Engineer: The target is a lysozyme inhibitor LprI family protein from Bacillaceae, and the chain shown may be only one domain of it. The binder is a nanobody, numbered sequentially along the chain.
Target sequence: MKKFDYLYENGITTEMKEGEGRRYEAWDAALNEIYAVLKKQLSTGEMNTLREKQREWITYRDQKAEAAWNESGQGTLSGLAIISSKVNSTKERCYQLVEQYMK
Starting nanobody: QVQLVESGGGLVQTGDSLRLSCAASGRIPFLNLMGWFRQAPGKERELVAAIGIYTGIAYYADFAKGRFTISRDNAKNMLYLRMSSLKPEDTAVYYCAAASHKFDFTDAENYQYWGQGTQVTVSS

Modelled complex:
């Protein structure tokens, strides 16, 4: 419950706009806000673990975006495929972090 | 792979203005953040300014606020740093840097791609 309230209270639902670029901006901003909050709240050890998991997640996100780019045929719309993949991965990560750390 | 090439450094006098440029090429759609760092002799690299590629939101180190402006031309994949009211303490090698994420963006270790640097020297 609080994870959806946090995302909603931070305007992610009302800040999402048409176009995948604007959606990415909204979810990326939400993720960075979540990360900033956790950096202030977590112990040094917990934060070191989170940093490691974020680096692993970035690799995962970029691998997914590259797969989407390859499946798009690498034409003029390949940039959209990359952005759309990053939107989905970033949204998923926001929910994961809120669920794991902000209950 | 991303390549970054800086230009526009040089010798100037106190009070002068200077614009640094950085041309980016390669896998640009995978980047999230670009910025400028500087390193004076005997010091660690320090953030000057950073800008989110998708948000356009700029961040400035305290010493840069009011004097420096970071901007980006998305169509040309160019990053700029306009520096005004330059002081001798601004003398440093200035580096263009880029990252696929914005986490801990003030720490140089979180940037994956770096230019070779351009020297800025401000004489009294």
């Amino acid at each position: 419950m609080k994870k959806f309230d946090y995302l909603y209270e931070n305007g992610i639902t009302t800040e999402m706009k048409e176009g995948e670029g604007r959606r990415y901006e909204a979810w990326d901003a939400a993720l960075n806000e979540i990360y900033a909050v956790l950096k202030k709240q977590l112990s040094t050890g917990e934060m070191n673990t989170l940093r490691e998991k974020q680096r692993e997640w970035i690799t995962y996100r970029d691998q997914k975006a590259e797969a989407a780019w390859n499946e798009s045929g690498q034409g003029t719309l390949s940039g959209l495929a990359i952005i759309s993949s990053k939107v989905n991965s970033t949204k998923e990560r926001c929910y994961q972090l809120v669920e794991q750390y902000m209950k | 792979q991303v390549q970054l090439v800086e230009s526009g450094g040089g010798l100037v006098q106190t009070g002068d203005s200077l614009r640094l440029s950085c041309a980016a090429s390669g896998r640009i759609p995978f980047l999230n953040l670009m910025g400028w760092f500087r390193q004076a002799p005997g010091k660690e690299r320090e953030l000057v300014a950073a800008i989110g590629i998708y948000t356009g939101i700029a961040y400035y180190a305290d010493f840069a606020k009011g004097r420096f402006t970071i901007s980006r031309d998305n169509a040309k994949n160019m990053l700029y740093l306009r520096m005004s009211s330059l002081k001798p303490e601004d003398t440093a090698v200035y580096y263009c840097a880029a990252a696929s994420h914005k986490f801990d963006f003030t720490d140089a270790e979180n940037y994956q791609y770096w230019g070779q640097g351009t020297q800025v020297t401000v004489s009294s």
What does the site look like?

Analyst: It is a helical surface, rich in charge. Target Glu18, Glu25, Asp28, Asp62 and Glu66 supply negative charge, Arg22, Arg51, Arg55, Arg61 and Lys86 positive charge, and Tyr24, Tyr35, Trp69, Ile58 and Ile82 greasier footholds. Every structure and binding verdict here is computed; none comes from an experiment. The starting nanobody, our first template, has no reliably modelled pose, so its contacts are unknown.

Engineer: Take Asn32Glu + Tyr54Gln + Phe103Tyr, in CDR1, CDR2 and CDR3, with no dependable contacts for the old residues. Is this variant tolerated without loss of affinity?

Analyst: Yes, tolerated, with predicted affinity about unchanged. The new residues have no trustworthy placement either, so the contacts explain nothing. The template stays.

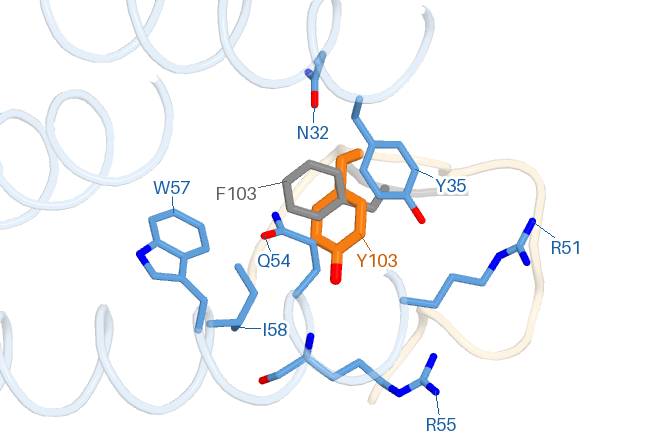
Close-up of Phe103Tyr, old side chain gray and new one orange, with target residues including Tyr35, Arg51 and Ile58 in blue. Only one of the repeated predictions is pictured each time, with dashes for its possible hydrogen bonds; the text counts only contacts that most of the models share.

Engineer: Next, Arg27Lys in CDR1 + Tyr54Val + Thr55Val in CDR2. The old contacts are again unresolved. Does this make a weaker binder?

Analyst: Not weaker, just equivalent, by prediction. Lys27 is now modelled in a salt bridge with target Glu66, while Val54 and Val55 pack against target Glu25. Lysine keeps arginine's positive charge, which may be why that edit is bearable. The template is kept.

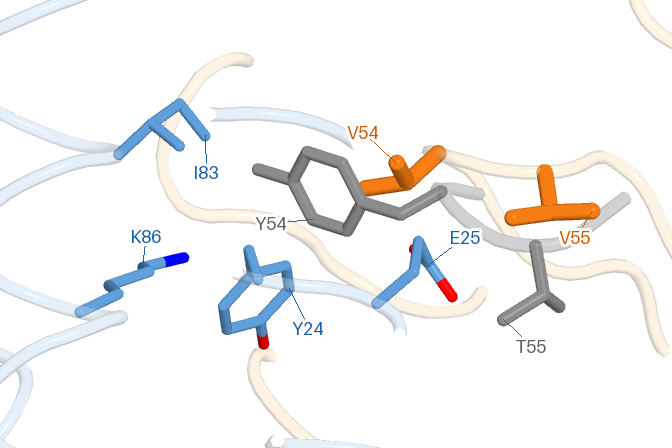
Close-up of Tyr54Val and Thr55Val beside target Tyr24, Glu25, Ile83 and Lys86.

Engineer: Now Pro29Leu + Phe30Tyr in CDR1, with Lys102Ser in CDR3, all at positions without a settled pose. Does the binder bind more or less avidly?

Analyst: Apparently neither; predicted binding looks the same. No new contact can be read with confidence. Tyr30 does keep an aromatic ring, but that is only a chemical observation. Nothing is carried forward.

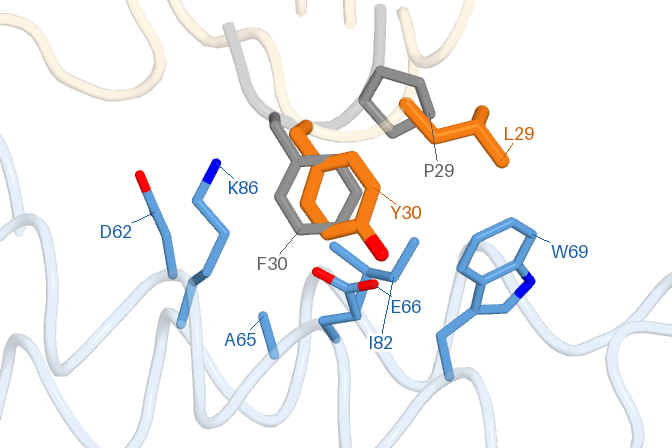
Close-up of Pro29Leu and Phe30Tyr near target Asp62, Glu66, Trp69 and Ile82.

Engineer: Asn32Ser + Phe103Val shortens a polar CDR1 side chain and swaps a CDR3 ring for a small aliphatic group. The old contacts are unknown. Should I prioritize it?

Analyst: No, deprioritize it; binding is predicted to fall. Neither new residue is confidently placed. Losing the ring at 103 may contribute, but the two edits can't be separated. The template stands.

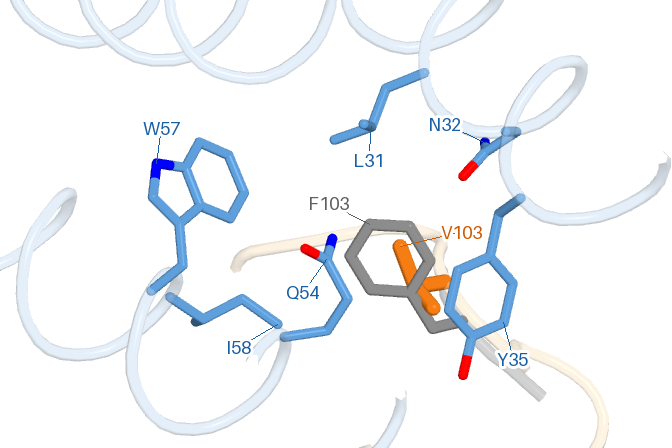
Close-up of Phe103Val with target Asn32, Tyr35, Trp57 and Ile58.

Engineer: For Tyr54Asn in CDR2 + Ser100Tyr in CDR3, also starting from unresolved contacts, what is the short answer on binding?

Analyst: Expected to diminish it. One edit removes an aromatic ring and the other adds one, and without a clear pose I can't say which matters. The template is unchanged.

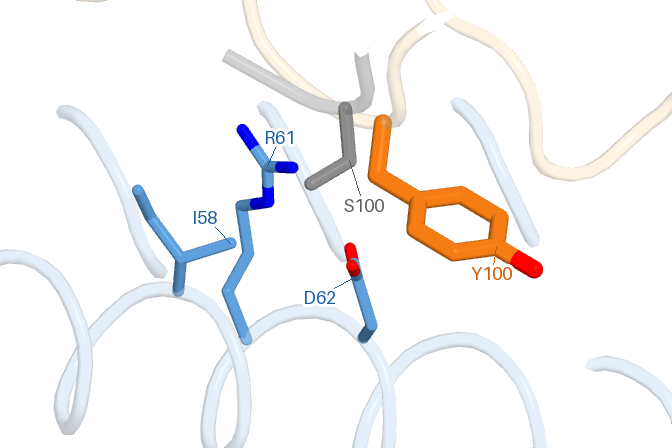
Close-up of Ser100Tyr near target Ile58, Arg61 and Asp62.

Engineer: Arg27His + Phe103His puts histidine in both CDR1 and CDR3, where the old contacts are unclear. Is it tolerated?

Analyst: No, affinity is predicted to drop. The histidines show no firm contacts. Histidine is more polar than phenylalanine and less reliably charged than arginine, so either edit could hurt. We keep the template.

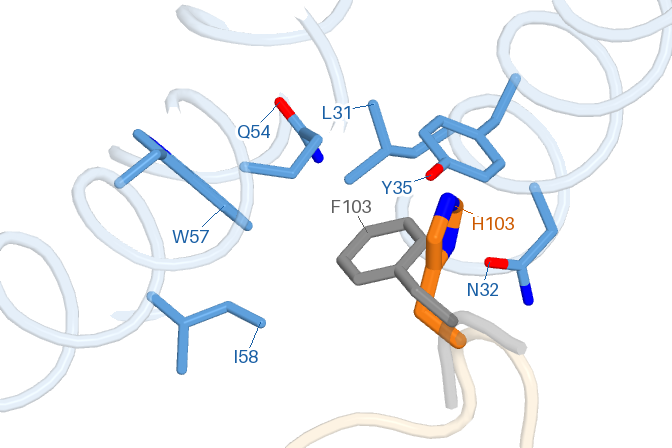
Close-up of Phe103His with target Asn32, Tyr35, Gln54 and Ile58.

Engineer: Phe30Ser + Asp104Phe takes a ring from CDR1 and replaces a CDR3 acid with one. Nothing certain is known of the old contacts. Is the result a weaker binder?

Analyst: Yes, weaker, according to the prediction. The model gives no contacts to explain it. Position 104 does lose its negative charge, a possible cost near target arginines. The template remains.

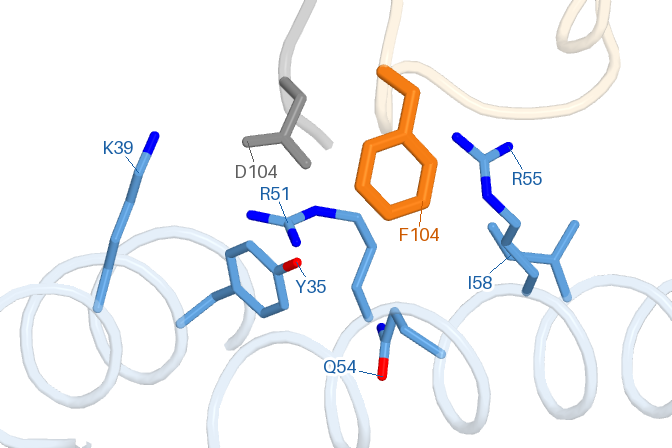
Close-up of Asp104Phe with target Tyr35, Arg51, Arg55 and Ile58.

Engineer: And Phe30Leu in CDR1 + Thr55Pro in CDR2 + Lys102Tyr in CDR3, again without known contacts to lose: more avid or less?

Analyst: Less avid, it seems from the prediction. With three edits and no dependable pose, the cause stays open. No edit is kept.

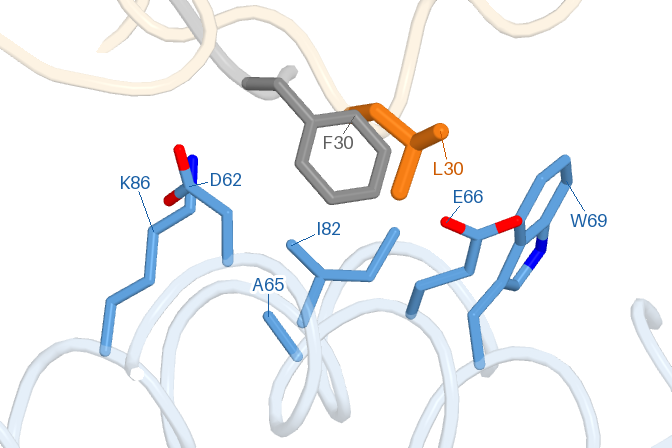
Close-up of Phe30Leu near target Ala65, Glu66, Trp69 and Ile82.

Engineer: Pro29Thr + Tyr54Phe changes CDR1 and strips only a hydroxyl from the CDR2 tyrosine. The old contacts are still unresolved. Is it one to prioritize?

Analyst: No; predicted binding falls. The hydroxyl may matter, but Pro29Thr came along, and no contacts decide between them. The template holds.

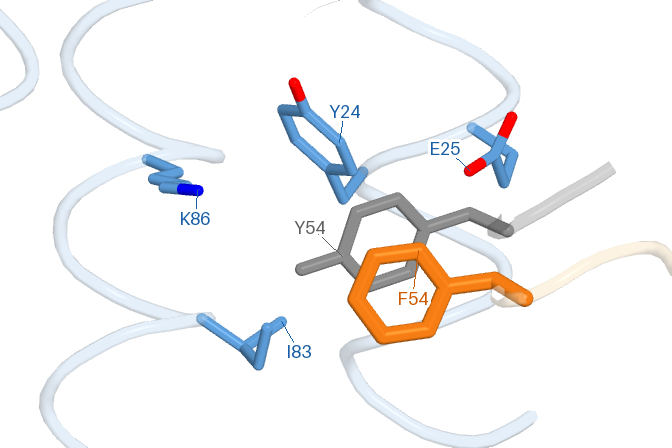
Close-up of Tyr54Phe beside target Tyr24, Glu25, Ile83 and Lys86.

Engineer: Lys102Ser + Asp104Glu alters CDR3 alone, at two positions with no reliable contacts so far. What is the expected effect?

Analyst: Expected to enhance binding, by a large margin. Ser102 now hydrogen-bonds to target Asp28 and Asn32. Glu104 forms a salt bridge with target Arg51, packs on Arg51 and Tyr35, and hydrogen-bonds to Tyr35. A longer acid probably suits this basic spot, though the edits share the gain. Both enter the new template.

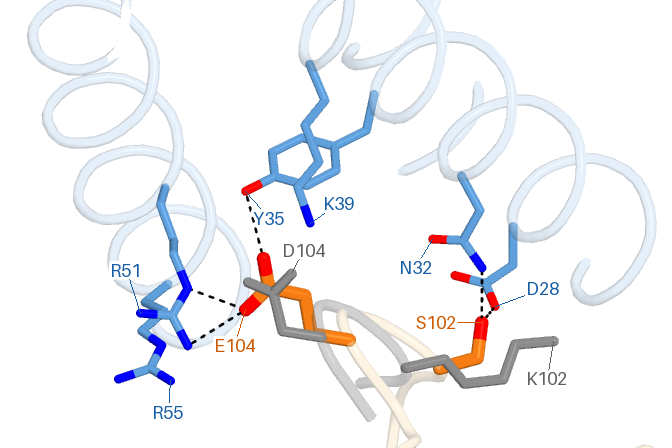
Close-up of Lys102Ser and Asp104Glu with target Asp28, Asn32, Tyr35 and Arg51.

Engineer: On that template, Gly52Leu + Thr55Arg + Ser100Asn. Gly52 scarcely meets target Glu25. Thr55 packs on Glu25 and hydrogen-bonds to it through both backbone and side chain. Ser100's backbone bonds to target Tyr24, Arg61 and Lys86, its side chain to Asp62. Is this tolerated?

Analyst: Yes, and predicted affinity even improves. Leu52 packs on Glu25; Arg55 packs on target Arg22 and Glu25 and keeps the backbone bond. Asn100 retains only the backbone bond to Arg61. Added bulk and positive charge near Glu25 plausibly outweigh that loss. All three edits are carried forward.

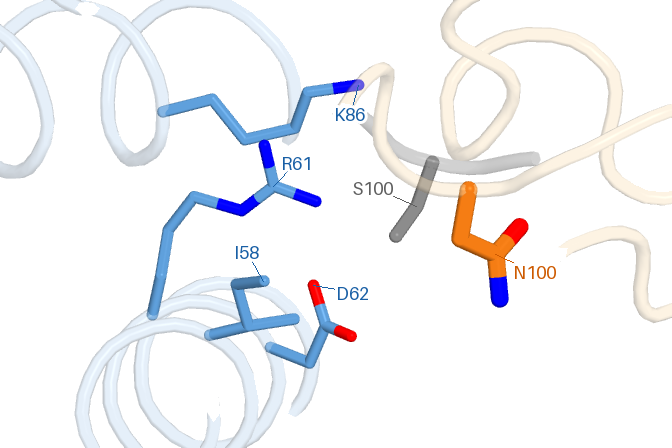
Close-up of Ser100Asn with target Ile58, Arg61, Asp62 and Lys86.

Engineer: Leu52Tyr + Ser102Asn comes next. Leu52 packs on target Glu25, and Ser102 hydrogen-bonds to target Asp28 and Asn32. Does the change weaken the binder?

Analyst: Yes, it is a weaker binder by prediction. Tyr52 still packs on Glu25 and even gains hydrogen bonds to Asp28 and Asn32, while Asn102 keeps only the one to Asp28. The contact changes don't clearly account for the drop. The template stays.

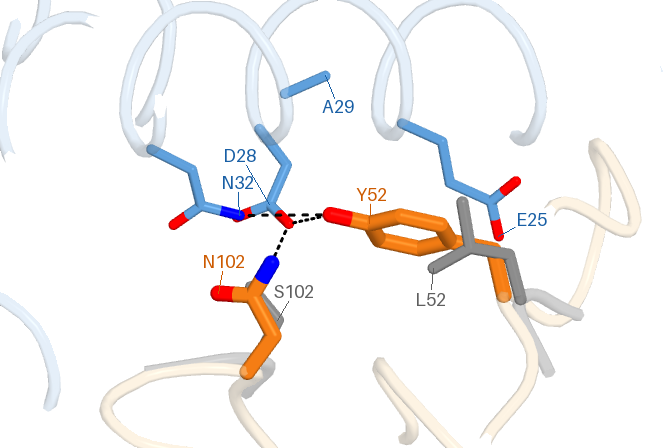
Close-up of Leu52Tyr and Ser102Asn near target Glu25, Asp28, Ala29 and Asn32.

Engineer: Phe30Leu + Tyr54Ile trades two rings for aliphatic groups. Phe30 packs on target Ala65, Glu66, Trp69 and Ile82; Tyr54 packs on target Glu18, Gly21, Arg22 and Glu25. Each also makes a backbone hydrogen bond, to Lys86 and Glu25 respectively. More avid or less?

Analyst: Far less avid, the prediction suggests. Both backbone bonds survive, but Leu30 packs only on Ile82, and Ile54 only on Gly21 and Glu25. The smaller side chains probably cover less of the target. The template is retained.

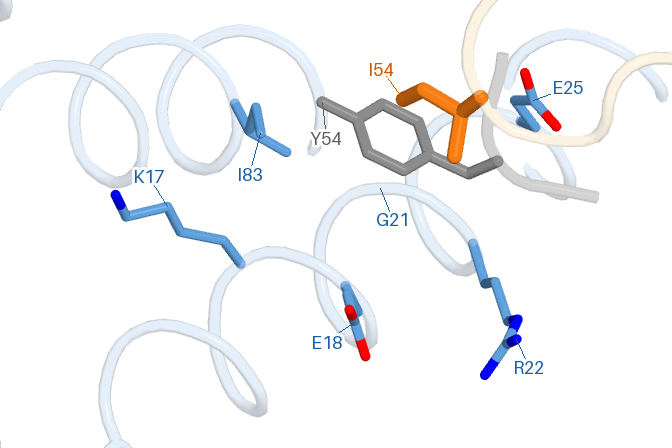
Close-up of Tyr54Ile with target Glu18, Gly21, Arg22 and Glu25.

Engineer: Pro29Val + Arg55Phe + Asn100Phe touches all three loops. Pro29 packs on target Gly79 and Ile82, Arg55 packs on Arg22 and Glu25 with a backbone bond to Glu25, and Asn100's backbone bonds to Arg61. Should I prioritize it?

Analyst: No; predicted binding falls sharply. Val29 loses Gly79. Phe55 keeps its predecessor's contacts and adds target Ala26, and Phe100 adds packing on Asp62 and a backbone bond to Lys86. Contact lists alone don't explain so large a fall; losing arginine's positive charge near Glu25 may contribute. Nothing is adopted.

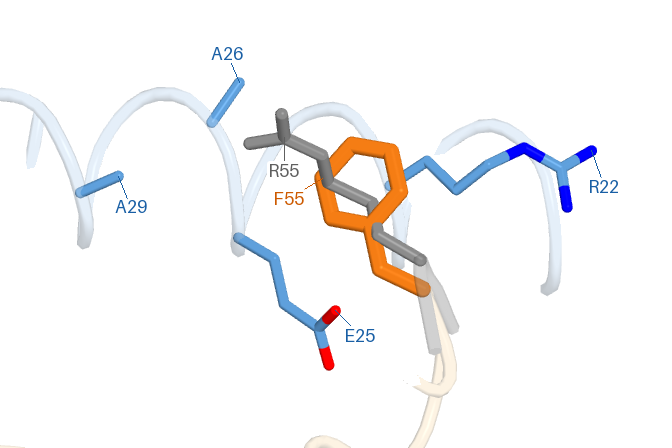
Close-up of Arg55Phe near target Arg22, Glu25, Ala26 and Ala29.

Engineer: Then Leu31Ile + Leu52Phe + Tyr54Ile. Leu31 only grazes target Lys86, Leu52 packs on Glu25, and Tyr54 has the same contacts as before. What should my report say?

Analyst: Expected to diminish binding. Ile31 has no lasting contact, Phe52 merely brushes Glu25 and Asp28, and Ile54 again loses Glu18 and Arg22. A new salt bridge from Arg55 to Glu25 doesn't rescue the prediction. Weaker packing is a likely factor, shared among the edits. The template is unaltered.

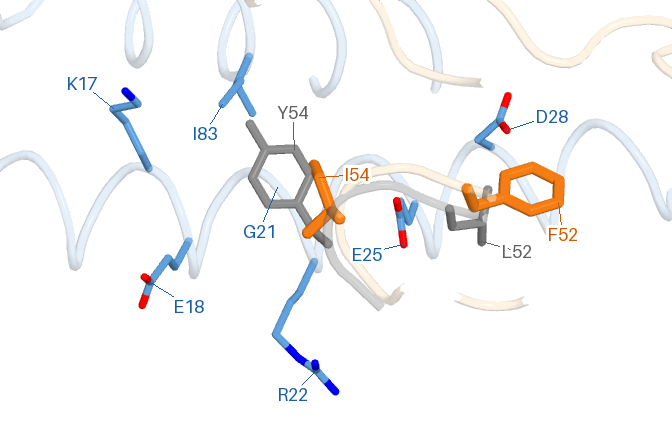
Close-up of Leu52Phe and Tyr54Ile with target Glu18, Arg22, Glu25 and Asp28.

Engineer: Asn100Ser + Asn110Ser makes two CDR3 side chains smaller. Asn100 has its backbone bond to target Arg61, and Asn110 hydrogen-bonds to target Arg55. Is affinity maintained?

Analyst: Yes, and it is predicted to improve. Ser100 regains backbone bonds to Tyr24 and Lys86, keeps the one to Arg61, and bonds to Asp62 through its side chain. Ser110 still bonds to Arg55. The compact, polar serine at 100 appears to suit this spot, though the edits aren't isolated. Both join the template.

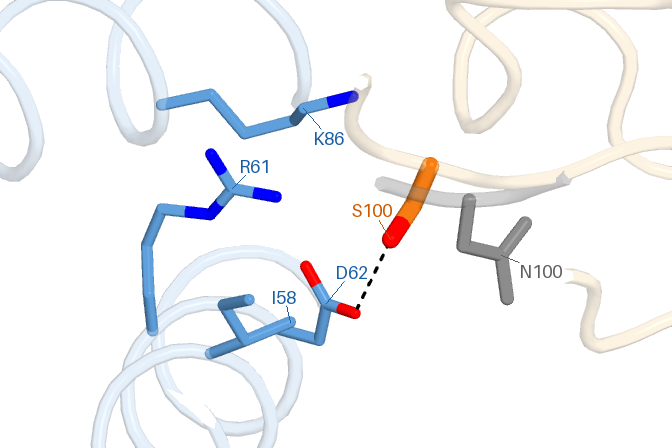
Close-up of Asn100Ser with target Ile58, Arg61, Asp62 and Lys86.

Engineer: Leu31Thr + Tyr54Arg: Leu31 still just skims target Lys86, and Tyr54 packs on Glu18, Gly21, Arg22 and Glu25. Is the variant a weaker binder?

Analyst: Yes, weaker, as modelled. Thr31 makes no stable contact. Arg54 keeps Gly21, Glu25 and the backbone bond to Glu25, but not Glu18 or Arg22. Placing positive charge near target Arg22 is a plausible penalty. The template doesn't change.

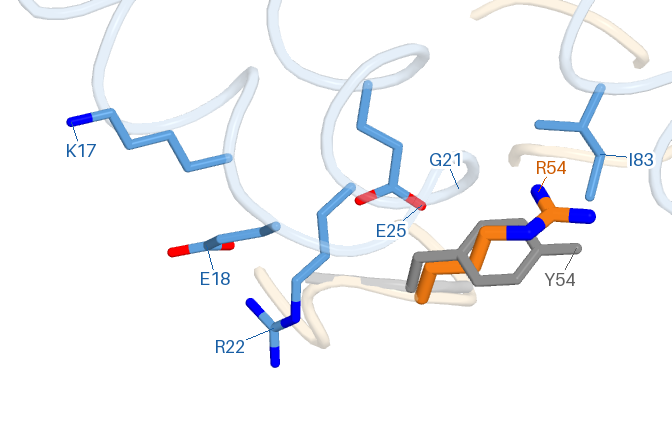
Close-up of Tyr54Arg with target Glu18, Gly21, Arg22 and Glu25.

Engineer: Leu52Tyr returns, now with Phe103Gly. Leu52 packs on target Glu25, and Phe103 on target Tyr35, Arg51, Gln54, Arg55 and Ile58. Which way does avidity go?

Analyst: Far less avid, by prediction, and the confident pose disappears. Glycine has no side chain to replace the broad contact of phenylalanine, a likely major cause. Tyr52 kept a pose in its earlier pairing, but it may still contribute here. The template survives.

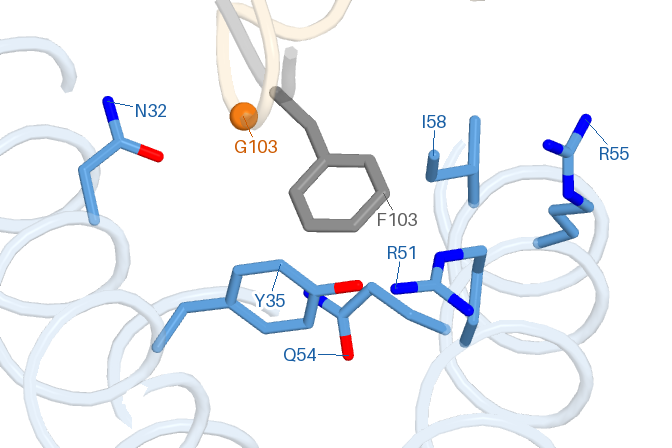
Close-up of Phe103Gly with target Tyr35, Arg51, Gln54 and Ile58.

Engineer: Arg55Ser + His101Phe + Glu104Asp. Arg55 packs on target Arg22 and Glu25, with a backbone bond to Glu25; His101 packs on Ile58; Glu104 packs on Arg51 and forms salt bridges with target Arg51 and Arg55. Worth prioritizing?

Analyst: No, deprioritize it; predicted binding falls steeply. Ser55 bonds to Glu25 but loses the packing, Phe101 still packs on Ile58, and Asp104 keeps only the salt bridge with Arg51. Shorter side chains at 55 and 104 probably reach less of the target. The edits are not adopted.

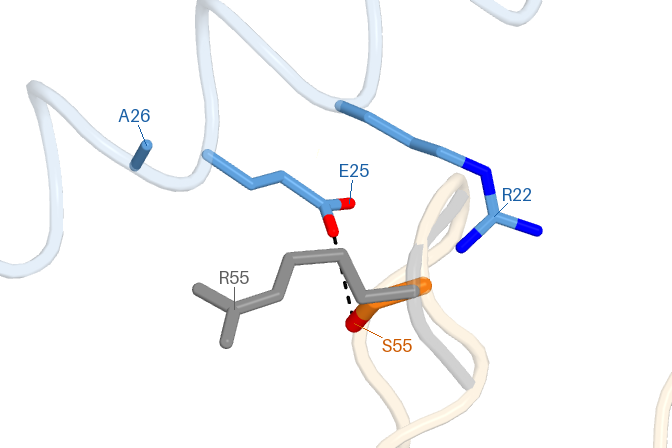
Close-up of Arg55Ser near target Arg22, Glu25 and Ala26.

Engineer: So which design finishes best?

Analyst: The template from Asn100Ser + Asn110Ser, predicted to bind far better than the start. Relative to the start it carries Gly52Leu, Thr55Arg, Lys102Ser, Asp104Glu and Asn110Ser; position 100 is back to its original serine.
Final nanobody: QVQLVESGGGLVQTGDSLRLSCAASGRIPFLNLMGWFRQAPGKERELVAAILIYRGIAYYADFAKGRFTISRDNAKNMLYLRMSSLKPEDTAVYYCAAASHSFEFTDAESYQYWGQGTQVTVSS

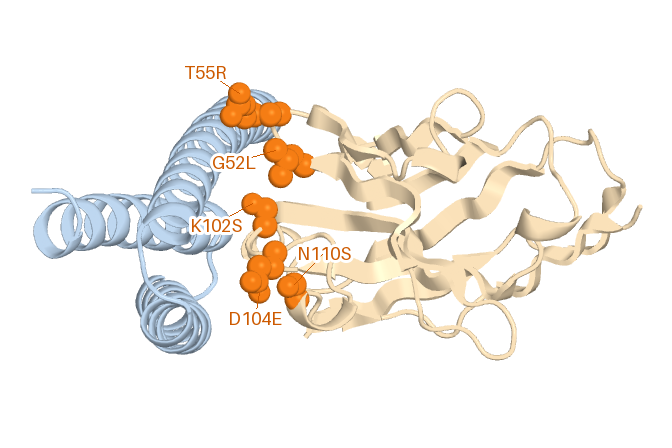
The whole final complex, target pale blue and binder pale orange, with side chains that differ from the start as orange spheres.

Engineer: What does this target want from a binder?

Analyst: The predictions favor three anchored regions. In CDR1, Arg27 pairs with target Glu66, and aromatic Phe30 lies against Asp62 and Ile82; leucine or serine at 30 appears only in weaker variants. In CDR2, Leu52, Tyr54 and Arg55 gather around Glu25. Avoid isoleucine or arginine at 54, and phenylalanine or serine at 55.

In CDR3, keep 100 small and polar, since tyrosine and phenylalanine there accompany losses. Ser102 meets Asp28 and Asn32. Position 103 wants a large aromatic: tyrosine looks neutral, while valine, histidine and glycine accompany losses. Position 104 wants an acid, with glutamate favored over aspartate, facing target Arg51 and Arg55.

Every variant combined edits, so these are leanings, not isolated effects, and whether any of these designs truly binds is unknown.